# Substitutions in a minibinder against a Bacillales tyrosinase copper-binding domain protein

Target sequence: MNMNLRPGDGIEFLRFHRNFLRKSLRWYNAQGLNPKSVEPWSSIPVEIKTHPGWTSRLQEAENRITRNLASFESSDELGIFLLTSSLHDAVHAIGAEVYSDMDFGQIRWAPRSTLFFNWHGMIDRRWRAFQRIKKSIRRSR

Starting binder: MSIEDEVRELVKIILEFLQKSIDEDPKDAFSKFFEIIDEMIDKTEDEEEKEFLESVSEKLYIYLS

Structure prediction before any mutation:
Amino acid sequence: MNMNLRPGDGIEFLRFHRNFLRKSLRWYNAQGLNPKSVEPWSSIPVEIKTHPGWTSRLQEAENRITRNLASFESSDELGIFLLTSSLHDAVHAIGAEVYSDMDFGQIRWAPRSTLFFNWHGMIDRRWRAFQRIKKSIRRSR
Amino acid sequence: MSIEDEVRELVKIILEFLQKSIDEDPKDAFSKFFEIIDEMIDKTEDEEEKEFLESVSEKLYIYLS
């Protein structure tokens, strides 16, 4: 698959999803639905990580966004990494299979799935954590 | 302006429009835009324009997924 990614594409990906989640969760809450269903994951579920499609390279990618956020130089690099490492796409594909959720595996219908909010909520939490780390590094100089 | 630059500019406009229209049920927000783009691709006979619209659709998949 040839993805023509350029500087700025990563932060655009992250920014769009943060804004989309904020507005969608406002709508979700206005419907009185169970907020636990759309809580961000704290880590990728074990059911996904024990699937045969989960590789050591995908595990390394998760480790980088959970345990080594400081290795990213910018928000843009983080966003590009989620796309180029295949971590983002693999969670959609494997999660759709593991949870029998066809919507989650299809870009057009993914927002119908609570897994969309679980996964992109986790991504946004990793981005917020990255932003805090960079702010802290500037202060500790 | 290159064709890639034009694709990126249109995609940014589309993303901004999507953000403005999400205040209602978000479940079909993505599918409605892809339906429109798919219809435009199907109706376009000019190969250059079809290629352009396919690039727009591909870039949207990257940003929306």

The site on this tyrosinase copper-binding domain-containing protein combines a helical face around F16 and F20, a loop carrying I107 and R108, and charged residues such as R6, D9 and R112. The binder has three helices and 65 residues. All structures and outcomes here come from computation, not experiment.

Each variant is compared with the parent sequence, the best design so far. Residues belong to the binder unless marked as the target's.

## 1. Position 34

Problem: F to Y at position 34 improves predicted binding. Agree or disagree?

Solution: Disagree; it is predicted to bind worse. F34, in helix 2, packs against target I107 and R108, and the variant cannot be placed confidently. The added hydroxyl may be hard to accommodate there.

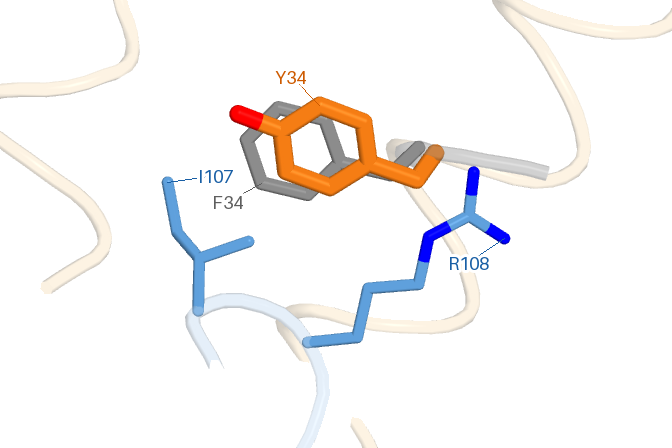
F to Y at position 34 beside target I107 and R108, with the old side chain gray, the new one orange and target residues blue. In every panel, a dashed line is a polar contact in that particular model; the text follows the consensus of the predictions, so the two can differ.

## 2. Positions 8, 15 and 34

Problem: Is predicted binding weaker or stronger with R to F at position 8, L to R at 15 and F to Y at 34?

Solution: Much weaker, with no reliable pose. In helix 1, R8 forms a salt bridge with target D9 that phenylalanine cannot make, and L15 packs on target F16. Both changes may compound the cost of Y34.

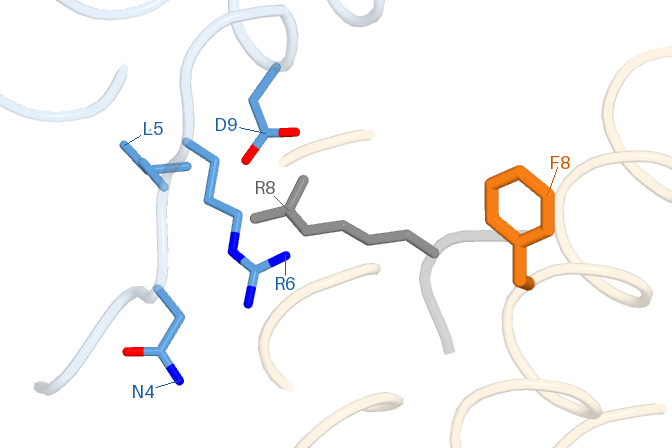
R to F at position 8, overlaid on the parent pose, with target N4, R6 and D9.

## 3. Positions 19 and 34

Problem: What do Q to K at position 19 and F to D at 34 do to predicted affinity?

Solution: They reduce it sharply, leaving the pose uncertain. Q19 lies against target F16 and N19, and F34 against target I107. Charges probably suit these packing positions poorly.

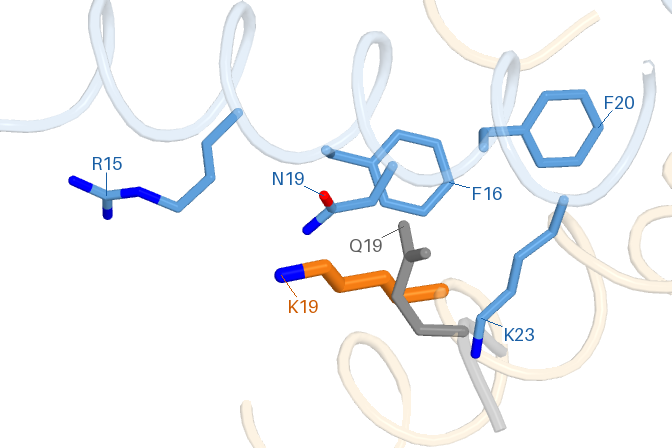
Q to K at position 19, overlaid on the parent pose, with target F16, N19, F20 and K23.

## 4. Positions 8, 28 and 64

Problem: R to M at position 8, D to F at 28 and L to S at 64 improve predicted binding. Agree or disagree?

Solution: Disagree; the prediction is far worse, with no dependable pose. The variant removes the charges pairing R8 with target D9 and D28 with target R112, and shrinks a side chain covering target F16. Any of these could matter.

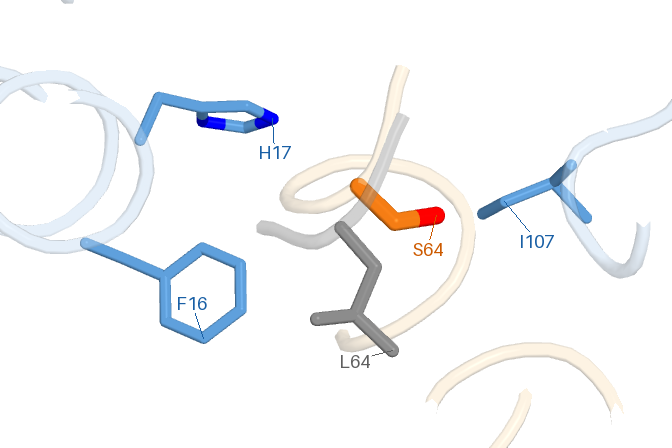
L to S at position 64, overlaid on the parent pose, with target F16, H17 and I107.

## 5. Positions 20, 25 and 63

Problem: Is predicted binding weaker or stronger with K to Y at position 20, D to W at 25 and Y to T at 63?

Solution: Far weaker, and the placement is unclear. K20 only grazes the target, and loop residue D25 makes no lasting contact. Y63, in helix 3, hydrogen-bonds to target D9 and packs on target E12, a reach threonine probably lacks.

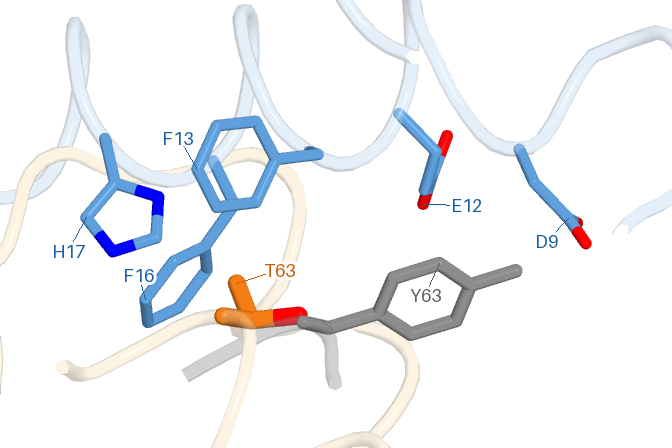
Y to T at position 63, overlaid on the parent pose, with target D9, E12 and H17.

## 6. Positions 35 and 63

Problem: What do E to D at position 35 and Y to R at 63 do to predicted affinity?

Solution: They leave it about the same, so the parent stays. D35 gains a salt bridge with target R108, which E35 only brushes. R63 trades the tyrosine's contacts for packing on target F16, while E4 and D5 lose their bridges to target R6. Gains and losses may cancel.

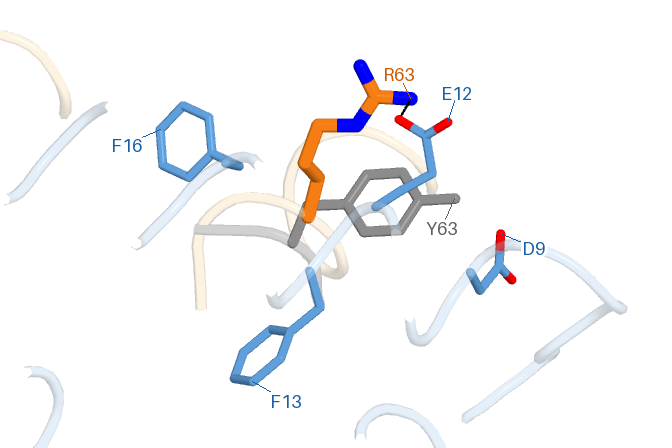
Y to R at position 63, with target D9, E12 and F16.

## 7. Positions 30 and 61

Problem: F to L at position 30 and Y to H at 61 improve predicted binding. Agree or disagree?

Solution: Disagree; predicted binding worsens and the pose is unsettled. F30 nestles among target F16, F20, P111 and F116, while Y61 rests on target I107. Smaller leucine and more polar histidine may cover these nonpolar surfaces less well.

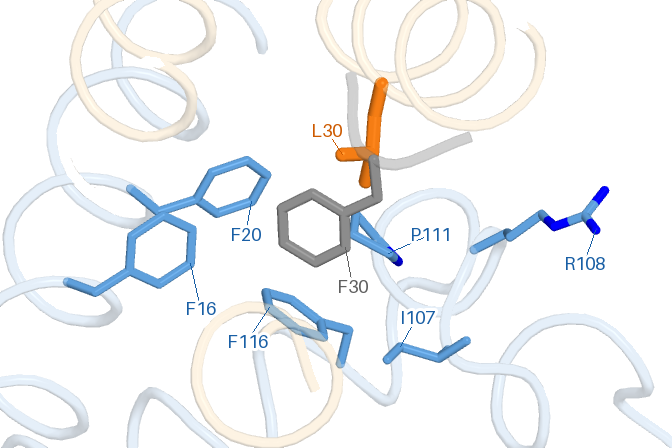
F to L at position 30, with target F16, F20, P111 and F116.

## 8. Positions 18, 20 and 64

Problem: Is predicted binding weaker or stronger with L to M at position 18, K to M at 20 and L to K at 64?

Solution: Much weaker, without a trustworthy pose. L18 and L64 both touch target F16. A lysine beside that ring is a plausible cause, though it is not tested alone.

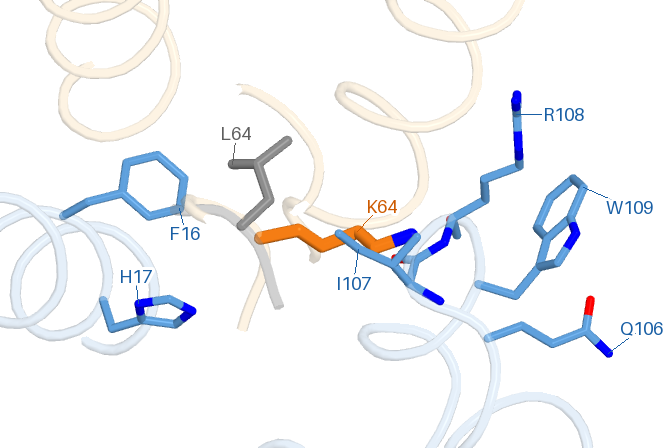
L to K at position 64, overlaid on the parent pose, with target F16, H17 and I107.

## 9. Position 28

Problem: What does D to L at position 28 do to predicted affinity?

Solution: It lowers it greatly, and no convincing pose emerges. D28, early in helix 2, pairs with target R112. Leucine cannot, which suggests that this salt bridge matters.

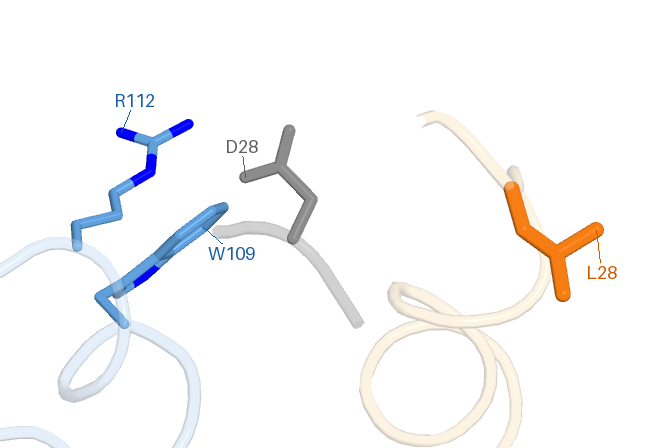
D to L at position 28, overlaid on the parent pose, with target W109 and R112.

## 10. Positions 24, 34 and 63

Problem: E to Y at position 24, F to M at 34 and Y to Q at 63 improve predicted binding. Agree or disagree?

Solution: Disagree; the prediction is far worse and the pose doubtful. E24 only skims target W27. Losing the rings of F34 and Y63, which pack on target I107 and E12 respectively, may matter more.

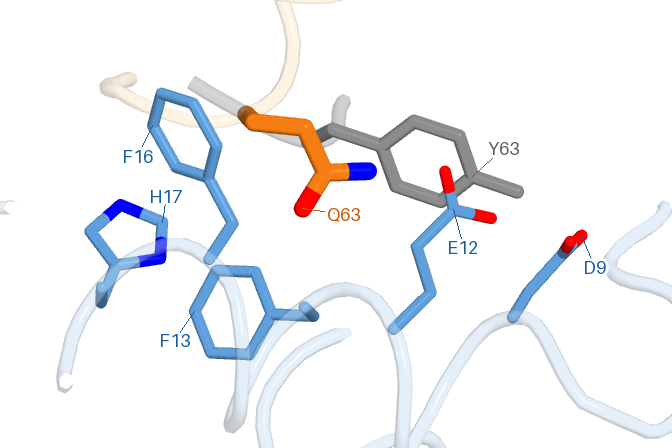
Y to Q at position 63, with target D9, E12 and H17.

## 11. Positions 25 and 34

Problem: Is predicted binding weaker or stronger with D to I at position 25 and F to K at 34?

Solution: Far weaker, with no secure placement. Lysine would replace ring packing with a like charge beside target R108. D25 has no stable contact to lose, but could affect the loop's shape.

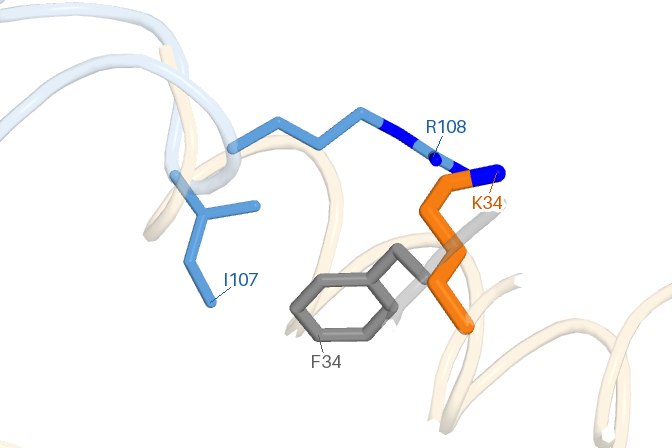
F to K at position 34, overlaid on the parent pose, with target I107 and R108.

## 12. Positions 34 and 61

Problem: What do F to M at position 34 and Y to W at 61 do to predicted affinity?

Solution: They cut it steeply, leaving the pose unresolved. Both parent rings pack on target I107. The replacements are hydrophobic too, so shape probably counts here.

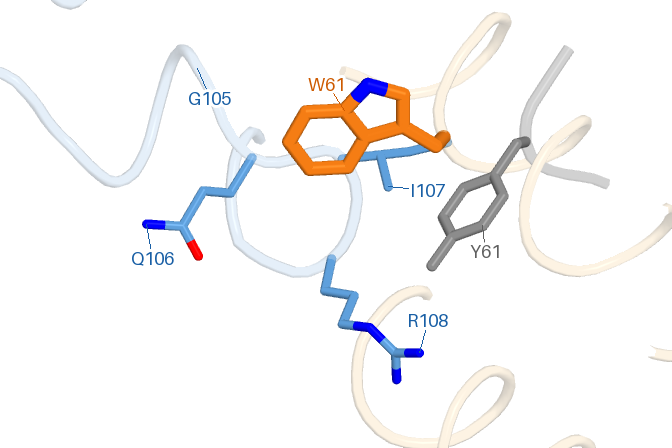
Y to W at position 61, overlaid on the parent pose, with target I107 and R108.

## 13. Positions 23 and 35

Problem: D to E at position 23 and E to D at 35 improve predicted binding. Agree or disagree?

Solution: Agree; it is predicted to bind better and becomes the parent sequence. Position 23 still only grazes target K23, R26 and W27. D35 again bridges to target R108, a plausible but unisolated source of the gain.

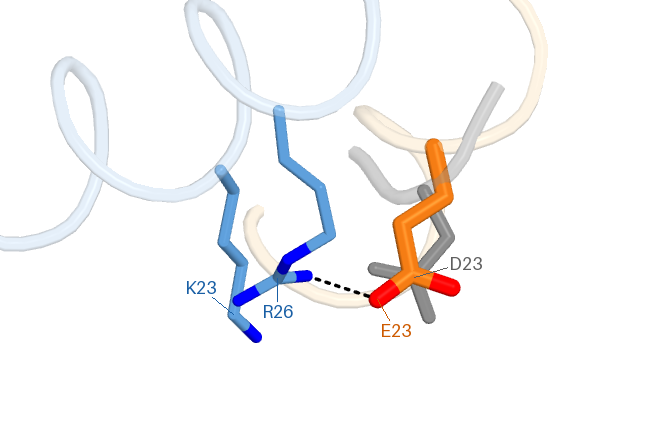
D to E at position 23, with target K23 and R26.

## 14. Position 19

Problem: Is predicted binding weaker or stronger with Q to L at position 19?

Solution: Much stronger, and L19 is carried forward. Leucine gives up a hydrogen bond to the backbone of target F16 but keeps the packing and adds target F20, which L18 now also touches. Covering these rings seems worth more than the polar bond.

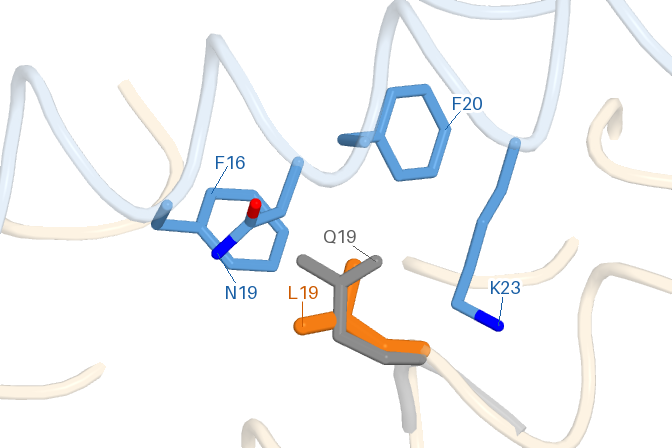
Q to L at position 19, with target F16, N19, F20 and K23.

## 15. Positions 23 and 34

Problem: What do E to Y at position 23 and F to I at 34 do to predicted affinity?

Solution: They reduce it greatly, with no reliable pose. E23 is peripheral. Branched isoleucine may fail to reproduce the flat ring's fit against target I107 and R108.

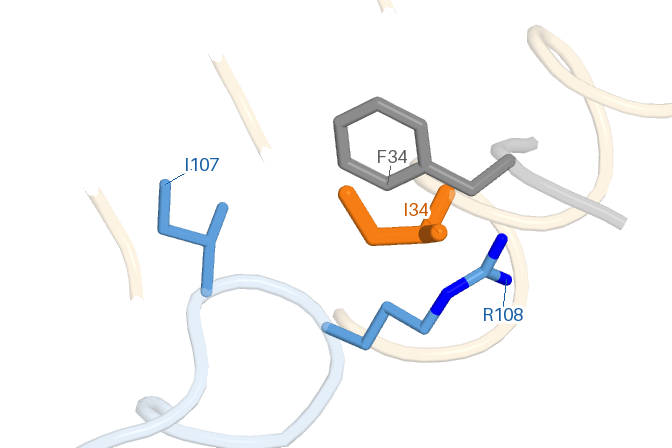
F to I at position 34, overlaid on the parent pose, with target I107 and R108.

## 16. Position 25

Problem: D to L at position 25 improves predicted binding. Agree or disagree?

Solution: Disagree; it is predicted to bind far worse. In this parent D25 touches target W27, whereas leucine makes no lasting contact, and K12 loses its bridge to target E12. These losses hardly explain so large a drop. Aspartate may stabilize the turn into helix 2.

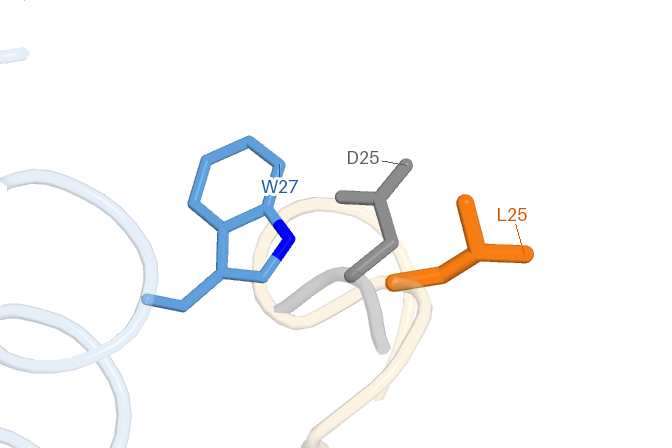
D to L at position 25, with target W27.

## 17. Positions 61 and 64

Problem: Is predicted binding weaker or stronger with Y to F at position 61 and L to M at 64?

Solution: Stronger, and both are kept. F61 still packs on target I107. M64 still packs on target F16 and hydrogen-bonds through its backbone to target H17. A better nonpolar fit is possible, but these unchanged contacts do not explain the gain.

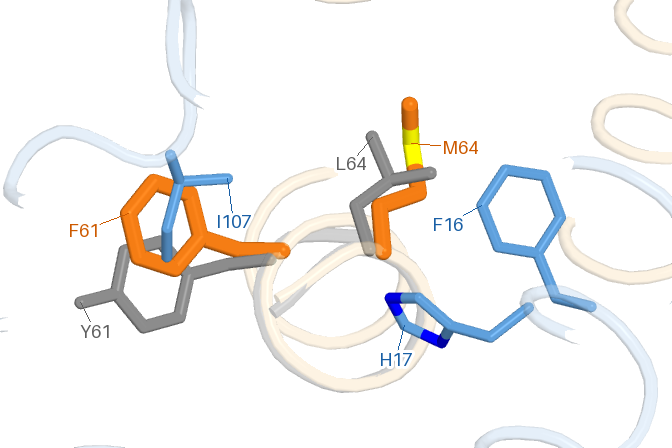
Y to F at position 61 and L to M at 64, with target F16, H17 and I107.

## 18. Positions 22, 31 and 55

Problem: What do I to A at position 22, S to A at 31 and S to L at 55 do to predicted affinity?

Solution: They raise it, and all are retained. A22 still touches target F20, A31 keeps its packing on target R108 and W109 and its backbone bond to the former, and position 55 remains without steady contact. E23 gains a salt bridge with target K23. The helix-favoring replacements may help, but none can be credited alone.

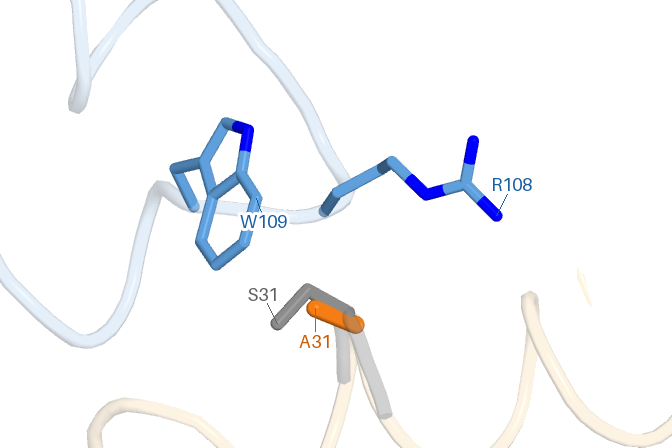
S to A at position 31, with target R108 and W109.

## What this target wants

Variant 18 is the best design, predicted to bind far better than the start, with a confidently modelled interface. It carries A22, L19, E23, A31, D35, L55, F61 and M64.

Final binder: MSIEDEVRELVKIILEFLLKSAEEDPKDAFAKFFDIIDEMIDKTEDEEEKEFLELVSEKLFIYMS

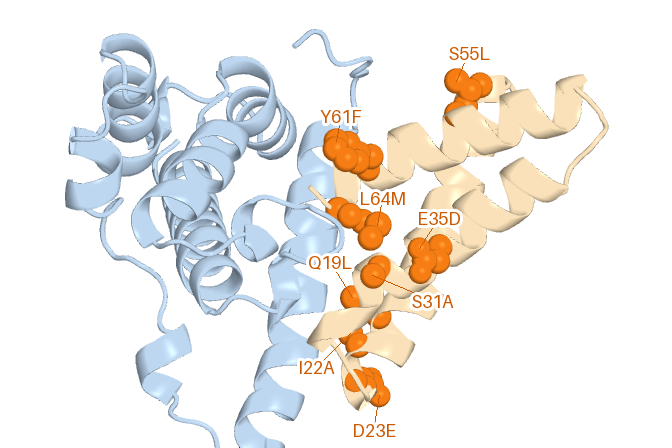
The final complex, with the target pale blue, the binder pale orange and side chains that differ from the start as orange spheres.

The predictions favor nonpolar cover for target F16 and F20, supplied by L15, L18, L19, A22, F30 and M64, with leucine at 19 the clearest single gain. They also favor phenylalanines at 34 and 61 against target I107, with a small residue at 31 beside target R108 and W109.

Around this core, the favored design matches charges: D28 meets target R112, D35 and D38 meet target R108, E4 and D5 meet target R6, and R8 and K59 meet target D9.

The predictions argue against leucine in place of D25 or D28, and against replacing F34, since every variant that does so fares worse. Charged residues at 15, 19 and 64 also look unfavorable, although they appear only alongside other substitutions.